The target is the protein component of ribonuclease P, the enzyme that trims precursor tRNAs, from a Thermotogaceae bacterium.

Target sequence: MKKHAFPKTQRLSKDSEFVQVLRRGKSIETPYFVLLYLENPYGNDRIGISVKKKFGNAVKRNRLKRWVREVFRTRGRRGKETGGAHFDMIILPRKKLSSRFEEMTFGEIAKPILECFEKVDRIARARDDAAHPILSE

The site spans helices, strands and loops, mixing hydrophobic side chains with many lysines and arginines. The binder is a nanobody, numbered sequentially along its chain rather than by an antibody scheme.

Starting design: QVQLVESGGGLVQAGDSLRLSCAASGRLYEILYMGWFRQAPGKERERVASISRSGDSIDYADSVKGRFTISRDNAKRTLYLQMNTLKPEDTAVYYCAAKDYNNDLYWGQGTQVTVSS

Predicted structure:
């Protein structure tokens, strides 16, 4: 808004905004994760993480949350410039991951987390192409 | 938990139309797909139609393509099945179903549709 264009938060932290993604977001499925996403007008992506208590104990859940945030923070630019579509997102681990998570390294889990973000980036580019068509390749 | 309640079934004549509704309640944000299944006496339950969370991915059984239309209204938390040009072969108990992000299925109790010739 008026204050700062760079987000003071890249976290989806307000309850009402979290609820909007949960209620209205589209979904992307991968073997280990579901990503809910909803276009936002704020010029940057925001991430929320929802890990149910059935996934594991607090240590396990907090480790997954930290790893997701790390991947999100370090994912690099992927066509996320002014004018491209941006999303509020919630990542949900599937129970298939729960049975394997304790035995996985960060490197092993980072790939499927990145896959979610790469799929969203493809959606963002497709919308940008439609809104700003360029001459034929 | 997700609860599903079907309504709109009944007895109709071949060629008639009927619209089924499924009221959904509970933790709906966990649901990725909703759909309609049917089971005729002596037969296995079969998928009739399914719709993704966003509505962008819709699938129909071959036997109902062009006659049935699935839709959803997120504001009303309701799934619909518009059934046109009904045939006696469409006679079955119709079930609303929802699949969550862990592939777990939730079922309604069913509503009877009977199509007389």
């Amino acid at each position: 808004m008026k204050k700062h264009a760079f987000p003071k938060t890249q976290r989806l932290s307000k309850d009402s905004e979290f609820v909007q993604v949960l209620r209205r977001g589209k979904s992307i499925e991968t073997p280990y994760f579901v990503l809910l996403y909803l276009e936002n007008p704020y010029g940057n992506d925001r991430i929320g993480i929802s890990v149910k208590k059935k996934f594991g104990n607090a240590v396990k859940r907090n480790r997954l949350k930290r790893w997701v945030r790390e991947v999100f923070r370090t994912r690099g630019r992927r066509g996320k410039e002014t004018g491209g579509a941006h999303f509020d997102m919630i990542i949900l681990p599937r129970k298939k991951l729960s049975s394997r998570f304790e035995e996985m390294t960060f490197g092993e889990i980072a790939k499927p987390i990145l896959e979610c973000f790469e799929k969203v980036d493809r959606i963002a580019r497709a919308r940008d192409d439609a809104a700003h068509p360029i001459l034929s390749e | 938990q997700v609860q599903l309640v079907e309504s709109g079934g009944g007895l109709v004549q071949a060629g008639d139309s009927l619209r089924l509704s499924c009221a959904a309640s509970g933790r709906l944000y966990e649901i990725l797909y909703m759909g309609w299944f049917r089971q005729a006496p002596g037969k296995e339950r079969e998928r009739v139609a399914s719709i993704s969370r966003s509505g962008d991915s819709i699938d129909y059984a071959d036997s109902v393509k062009g006659r049935f239309t699935i839709s959803r209204d997120n504001a009303k938390r309701t799934l619909y099945l518009q059934m046109n040009t009904l045939k006696p072969e469409d006679t079955a108990v119709y079930y609303c179903a929802a699949k969550d992000y862990n592939n777990d299925l939730y079922w309604g109790q069913g509503t009877q549709v009977t199509v007389s010739s």

Every structure and binding outcome here is computed, not measured.

## Trial 1: Y33K

What does Y33K, in CDR1, do to target engagement?

Result: It probably weakens it. Binder Tyr33 hydrogen-bonds to target Glu29 and rests against it. Lysine, despite its complementary charge, finds no stable partner, suggesting a poor fit. Binder Asp56 also loses its salt bridge to target Lys26.

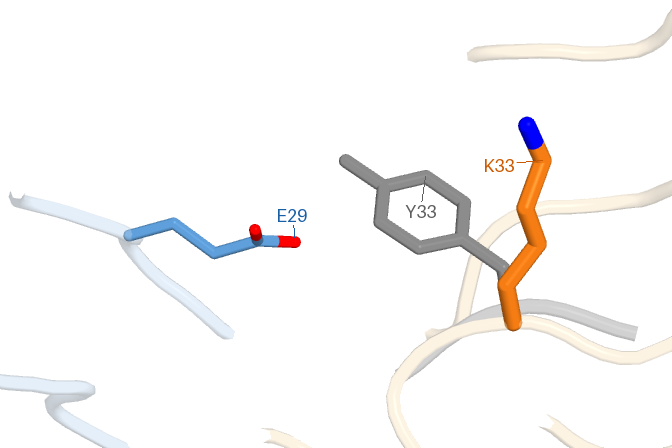
Y33K beside target Glu29, with the old side chain gray, the new one orange and target residues blue. Dashes in these pictures mark polar contacts in a single prediction; the text follows the consensus of the predictions, so the two can differ.

## Trial 2: D56P

Does binding go down after D56P, in CDR2?

Result: No, it is predicted to stay level. Proline gives up the salt bridge to target Lys26 and the pose shifts, so that bridge appears dispensable. The starting design remains the incumbent, the best so far.

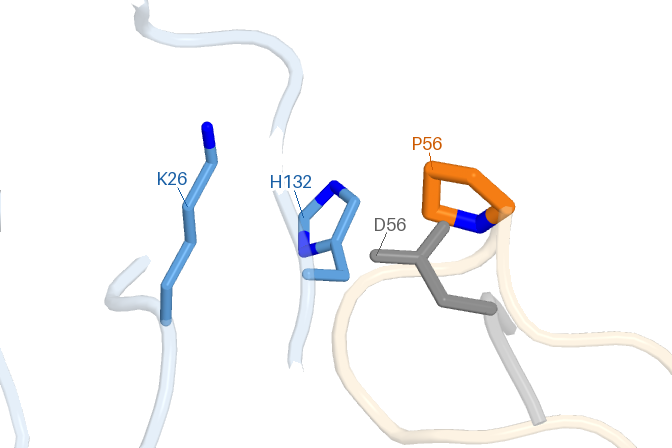
D56P with target Lys26 and His132.

## Trial 3: E30V

Does E30V, in CDR1, tighten or loosen the modelled complex?

Result: It tightens it. Glutamate pairs with target Lys52, whereas valine nestles against target Leu36 and Leu92. Covering these leucines with a compact hydrophobic group probably outweighs the lost salt bridge and the binder's lost contacts with target Leu22 and Lys26. This variant becomes the incumbent.

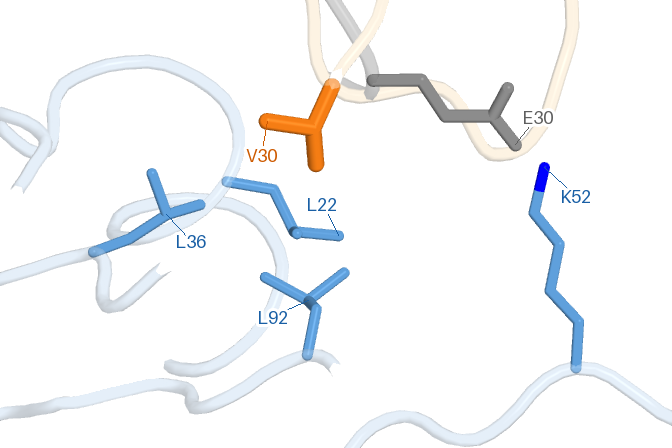
E30V with target Leu22, Leu36, Lys52 and Leu92.

## Trial 4: L28K/N102Y

Is L28K/N102Y favourable or unfavourable for binding?

Result: Favourable, by prediction. In CDR1, Leu28 has no lasting contact, but lysine reaches target Phe18 and Leu22. In CDR3, Asn102 engages only target Lys95, while tyrosine lies against target Lys52, Lys54, Phe55, Pro93, Arg94 and Lys95 and hydrogen-bonds to Ser98. Aromatic rings suit the long hydrocarbon stems of basic residues.

The pose shifts, and binder Asp100 and Asp104 pair with target Lys52. Both mutations carry forward, their separate contributions unresolved.

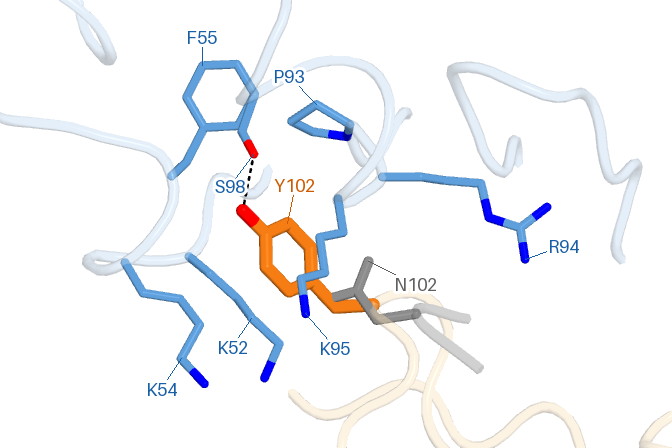
N102Y with target Lys52, Lys54, Phe55, Pro93, Arg94, Lys95 and Ser98.

## Trial 5: K28L/Y102D

Does K28L/Y102D bind worse than the incumbent?

Result: Yes, far worse in the prediction. Leucine gives up the contacts with target Phe18 and Leu22. Aspartate bridges to target Lys52 and hydrogen-bonds with Lys95, but loses most of the ring's packing, and the pose moves. Charge pairing apparently cannot offset the combined losses.

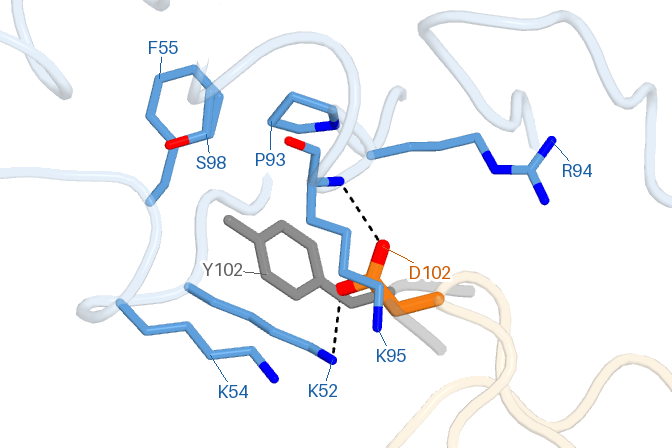
Y102D with target Lys52, Phe55, Lys95 and their neighbours.

## Trial 6: Y29E

Is binding preserved with Y29E, in CDR1?

Result: It is predicted to be preserved and improved. Tyrosine only grazes target Leu22, whereas glutamate forms a salt bridge with target Lys52, displacing binder Asp104 as a partner. Binder Arg27 also gains a bridge to target Asp15. An acid seems well placed here, and this variant becomes the incumbent.

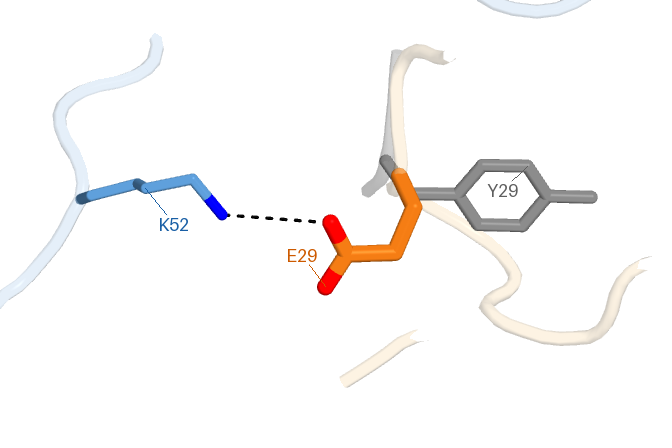
Y29E with target Lys52.

## Trial 7: V30I/Y102I

What consequence does V30I/Y102I have for engagement?

Result: Probably much weaker engagement. Ile30 keeps valine's contacts and adds target Leu22. Ile102 merely brushes the basic patch that tyrosine covers, losing target Phe55 and Ser98, and binder Tyr101 loses its backbone hydrogen bond to target Arg94. The missing ring is a plausible cause, but this trial does not isolate it.

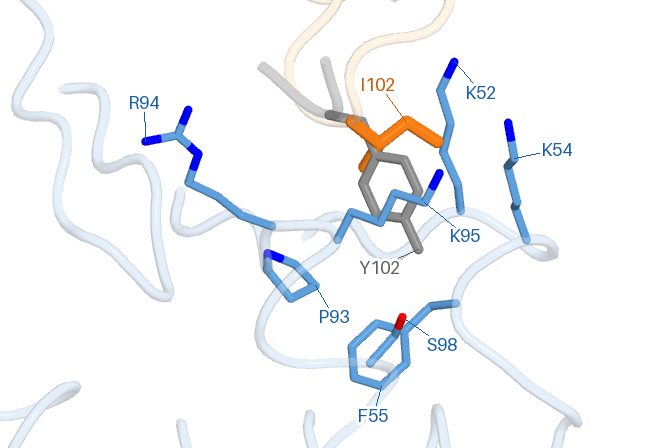
Y102I with target Lys52, Lys54, Phe55, Pro93, Lys95 and Ser98.

## Trial 8: D56G/Y102F

Does binding drop after D56G/Y102F?

Result: Yes, the predicted drop is large. Neither aspartate nor glycine at binder position 56 holds a target contact. Phe102 retains most of tyrosine's packing but loses target Pro93 and the hydrogen bond to Ser98. Farther away, binder Arg27 and Lys28 lose their salt bridges to target Asp15. Either mutation could be responsible on this evidence alone.

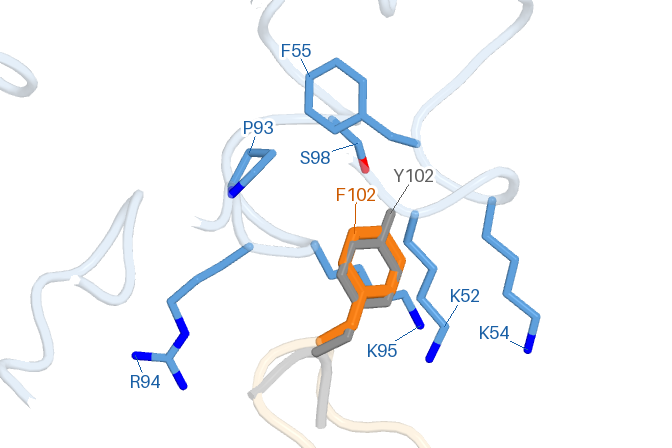
Y102F with target Lys52, Phe55, Pro93, Ser98 and their neighbours.

## Trial 9: R53Y

In the model, is the complex tighter or looser with R53Y, in CDR2?

Result: Looser. Arginine hydrogen-bonds to the backbone of target Leu22 and Gly25 and leans on Leu36. Tyrosine keeps Leu22 and Leu36 and adds Ser27, but loses Gly25, and the binder's bridges to target Asp15 disappear. Arginine's broad guanidinium group probably suits these backbone carbonyls better than a lone hydroxyl.

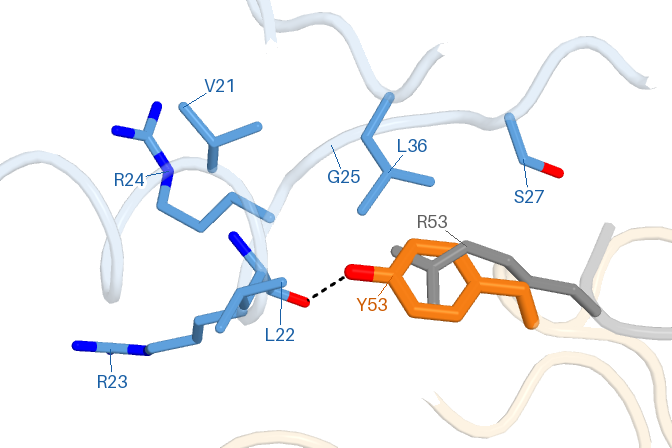
R53Y with target Leu22, Gly25, Ser27 and Leu36.

## Trial 10: Y102F

Is Y102F alone favourable or unfavourable?

Result: Neither; it looks neutral in the prediction, and tyrosine stays. Phenylalanine gives up target Ser98 and Pro93 but still covers Lys52, Lys54, Phe55, Arg94 and Lys95. The ring therefore seems to matter more than the hydroxyl. This points to D56G, alone or in combination, as the problem in trial 8.

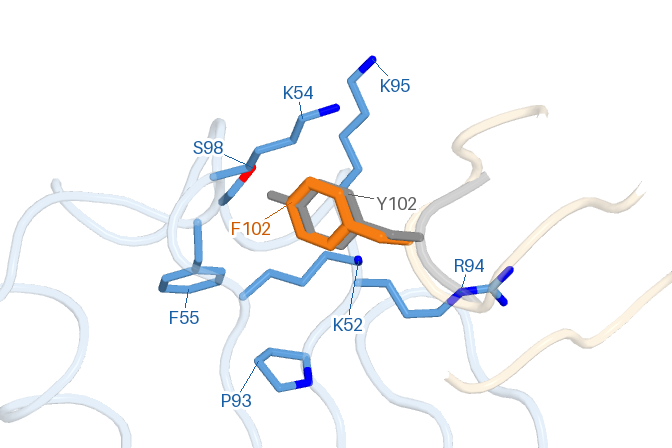
Y102F with target Lys54, Phe55, Arg94, Ser98 and their neighbours.

## Trial 11: D56N

Is the binder worse than the incumbent after D56N?

Result: Yes, it is predicted to bind far worse. Neither side chain has a steady target contact, so local contacts do not explain this. As in trial 8, binder Arg27 and Lys28 let go of target Asp15. The effect may be indirect and specific to this design, since the starting design tolerates proline here.

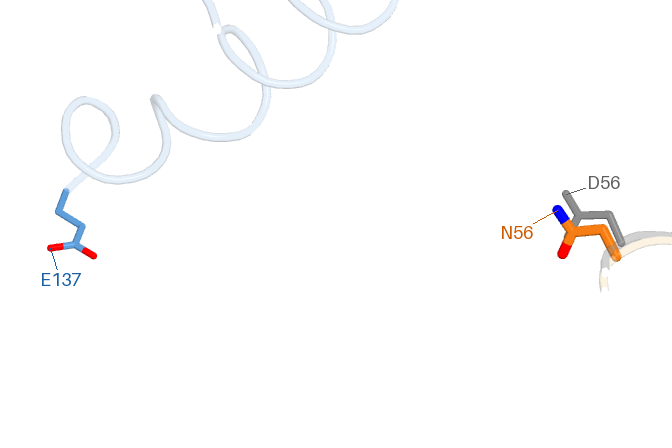
D56N with target Glu137.

## Trial 12: K28T/R53K

Does the K28T/R53K variant preserve binding?

Result: No, predicted binding is greatly reduced. Threonine loses lysine's salt bridge to target Asp15 and its packing against Val19 and Leu22. Lys53 keeps the hydrogen bond to the target Leu22 backbone but loses Gly25 and Leu36. Binder Glu29 also parts from target Lys52. With CDR1 and CDR2 both disturbed, the blame cannot be divided.

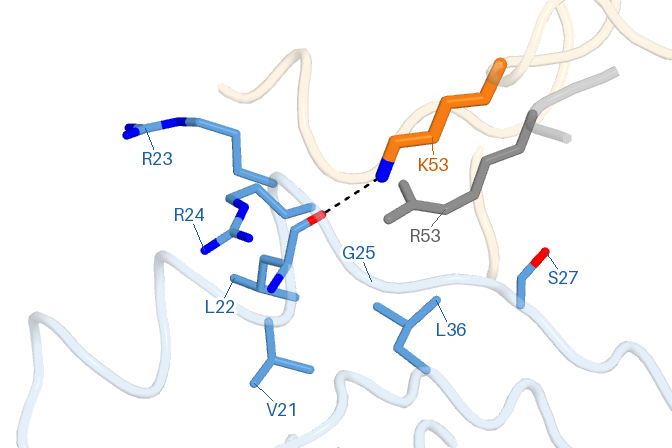
R53K with target Leu22, Gly25 and Leu36.

## Trial 13: Y101R

How should Y101R, in CDR3, affect engagement?

Result: It probably weakens it greatly. Tyr101 sits against target Val34, Lys52 and Leu92, and its backbone hydrogen-bonds to Arg94. With arginine, no reliable binding arrangement emerges. A positive charge is plausibly unwelcome on a hydrophobic patch bordered by basic residues.

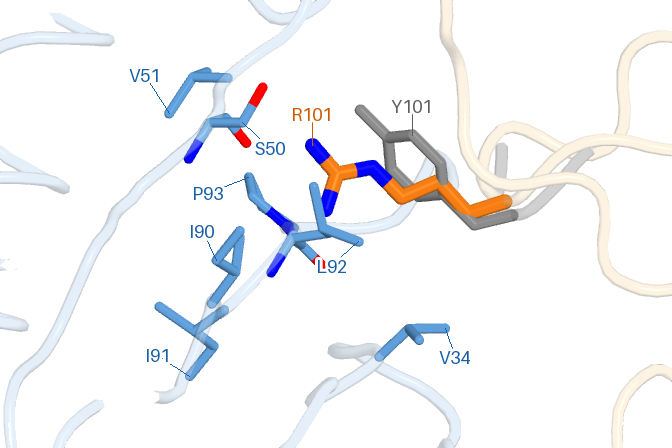
Y101R laid onto the incumbent's pose, with target Val34, Ser50, Leu92 and Pro93.

## Trial 14: K28E/Y33V

Does binding fall with K28E/Y33V?

Result: No, the prediction stays about level, and the incumbent stands. Glu28 trades lysine's bridge to target Asp15 for one to Arg23, still touching Val19. Val33 loses tyrosine's contacts with target Glu29. Position 28 seems able to use either charge and Tyr33 may be replaceable, although opposing effects could be cancelling.

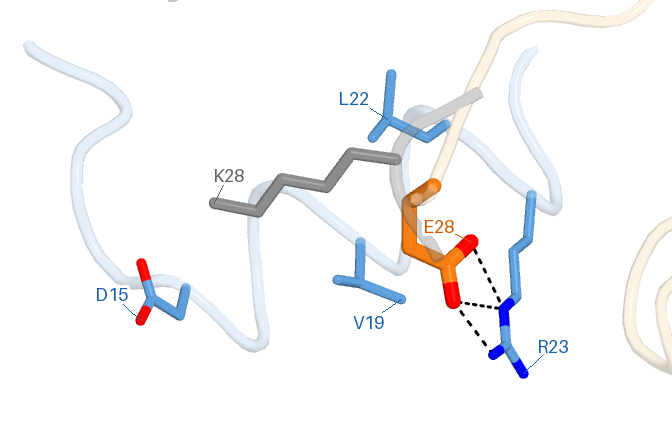
K28E with target Asp15, Val19, Leu22 and Arg23.

## Trial 15: V30I

Does V30I alone tighten or loosen the computed complex?

Result: It loosens it. Isoleucine retains target Leu36 and Leu92 and adds Leu22, so the contacts offer no obvious explanation; the extra bulk may crowd the site. The decline is smaller than in trial 7, suggesting that Y102I adds to the damage there.

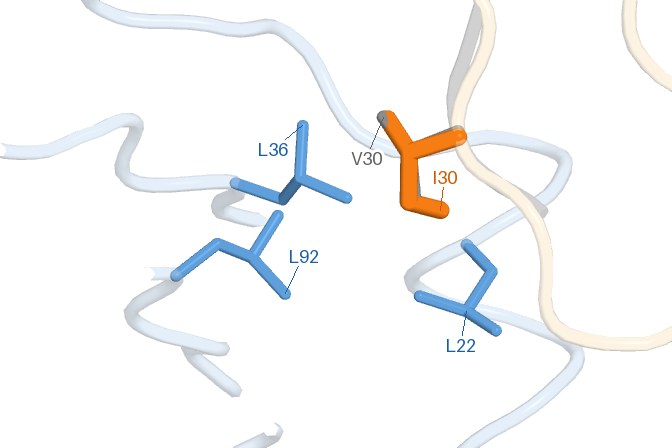
V30I with target Leu22, Leu36 and Leu92.

## Trial 16: L32K/D104W

Is L32K/D104W favourable or unfavourable for binding?

Result: Strongly unfavourable, by prediction. In the incumbent, CDR1's Leu32 rests on target Glu29 and Val34, while CDR3's Asp104 pairs with target Lys54. The variant cannot be placed on the target with confidence. Putting charge on a hydrophobic contact or swapping an acid for a bulky ring could each be responsible.

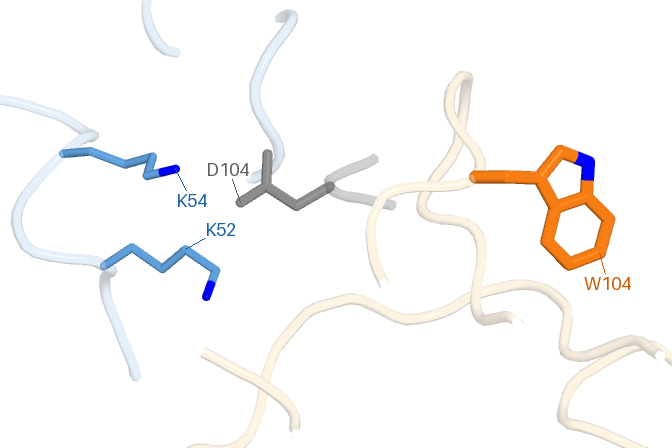
D104W laid onto the incumbent's pose, with target Lys52 and Lys54.

## Trial 17: L32D/Y102R

Is L32D/Y102R a worse binder than the incumbent?

Result: Yes, it is expected to be far worse, and its position on the target is uncertain. In the incumbent's pose, aspartate would replace leucine beside acidic target Glu29, and arginine would replace the ring among the target's lysines and Arg94. Like charges may repel at either place.

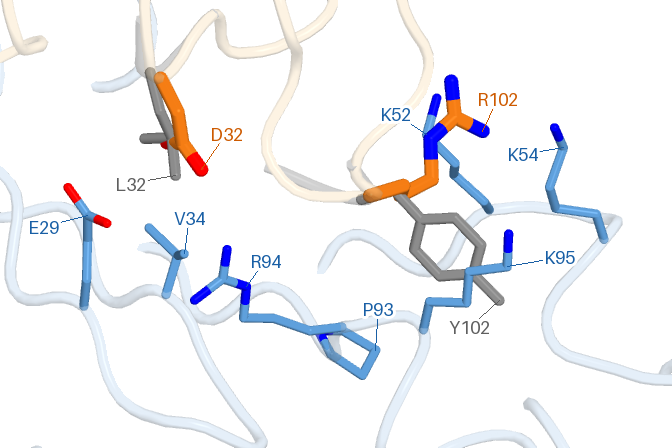
L32D/Y102R laid onto the incumbent's pose, with target Glu29, Val34, Lys52, Lys54, Arg94 and Lys95.

## Which design comes out best?

The trial 6 design, carrying L28K/Y29E/E30V/N102Y, is predicted to bind far better than the starting design, with a confidently modelled interface.

Final design: QVQLVESGGGLVQAGDSLRLSCAASGRKEVILYMGWFRQAPGKERERVASISRSGDSIDYADSVKGRFTISRDNAKRTLYLQMNTLKPEDTAVYYCAAKDYYNDLYWGQGTQVTVSS

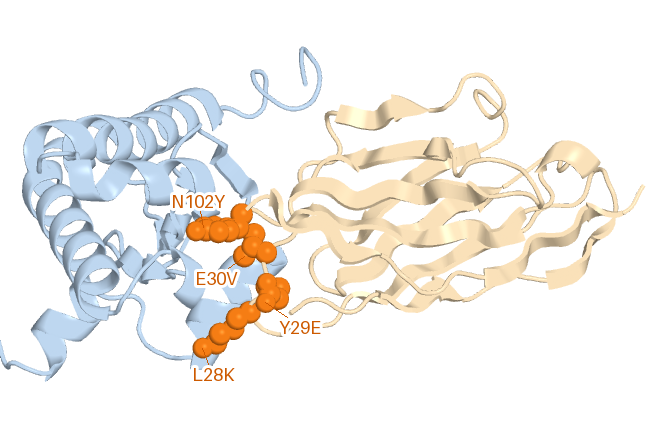
The final complex, with the target pale blue, the binder pale orange and side chains that differ from the start as orange spheres.

## What does this target want from a binder?

The predictions favour hydrophobic packing bordered by complementary charges. Binder Val30 and Tyr101 cover the strand surface formed by target Val34, Leu36 and Leu92, with Leu32 alongside. Position 102 suits an aromatic ring, tyrosine or phenylalanine, against the basic patch around target Phe55.

Around that core, the models favour an acid at binder position 29 facing target Lys52, and arginine at 53 for the backbone of target Leu22 and Gly25. Binder Asp100 and Asp104 pair with target Lys52 and Lys54, and Arg27 with Asp15, though their individual worth is unresolved. Position 28 appears to suit a long charged side chain reaching target Asp15 or Arg23.

The predictions argue against isoleucine at binder position 30, lysine at 33, tyrosine at 53, arginine at 101 and asparagine at 56, even though that last position has no steady target contact. Glycine at 56, charge at 32 and non-aromatic replacements at 102 also look risky, on evidence from paired mutations only.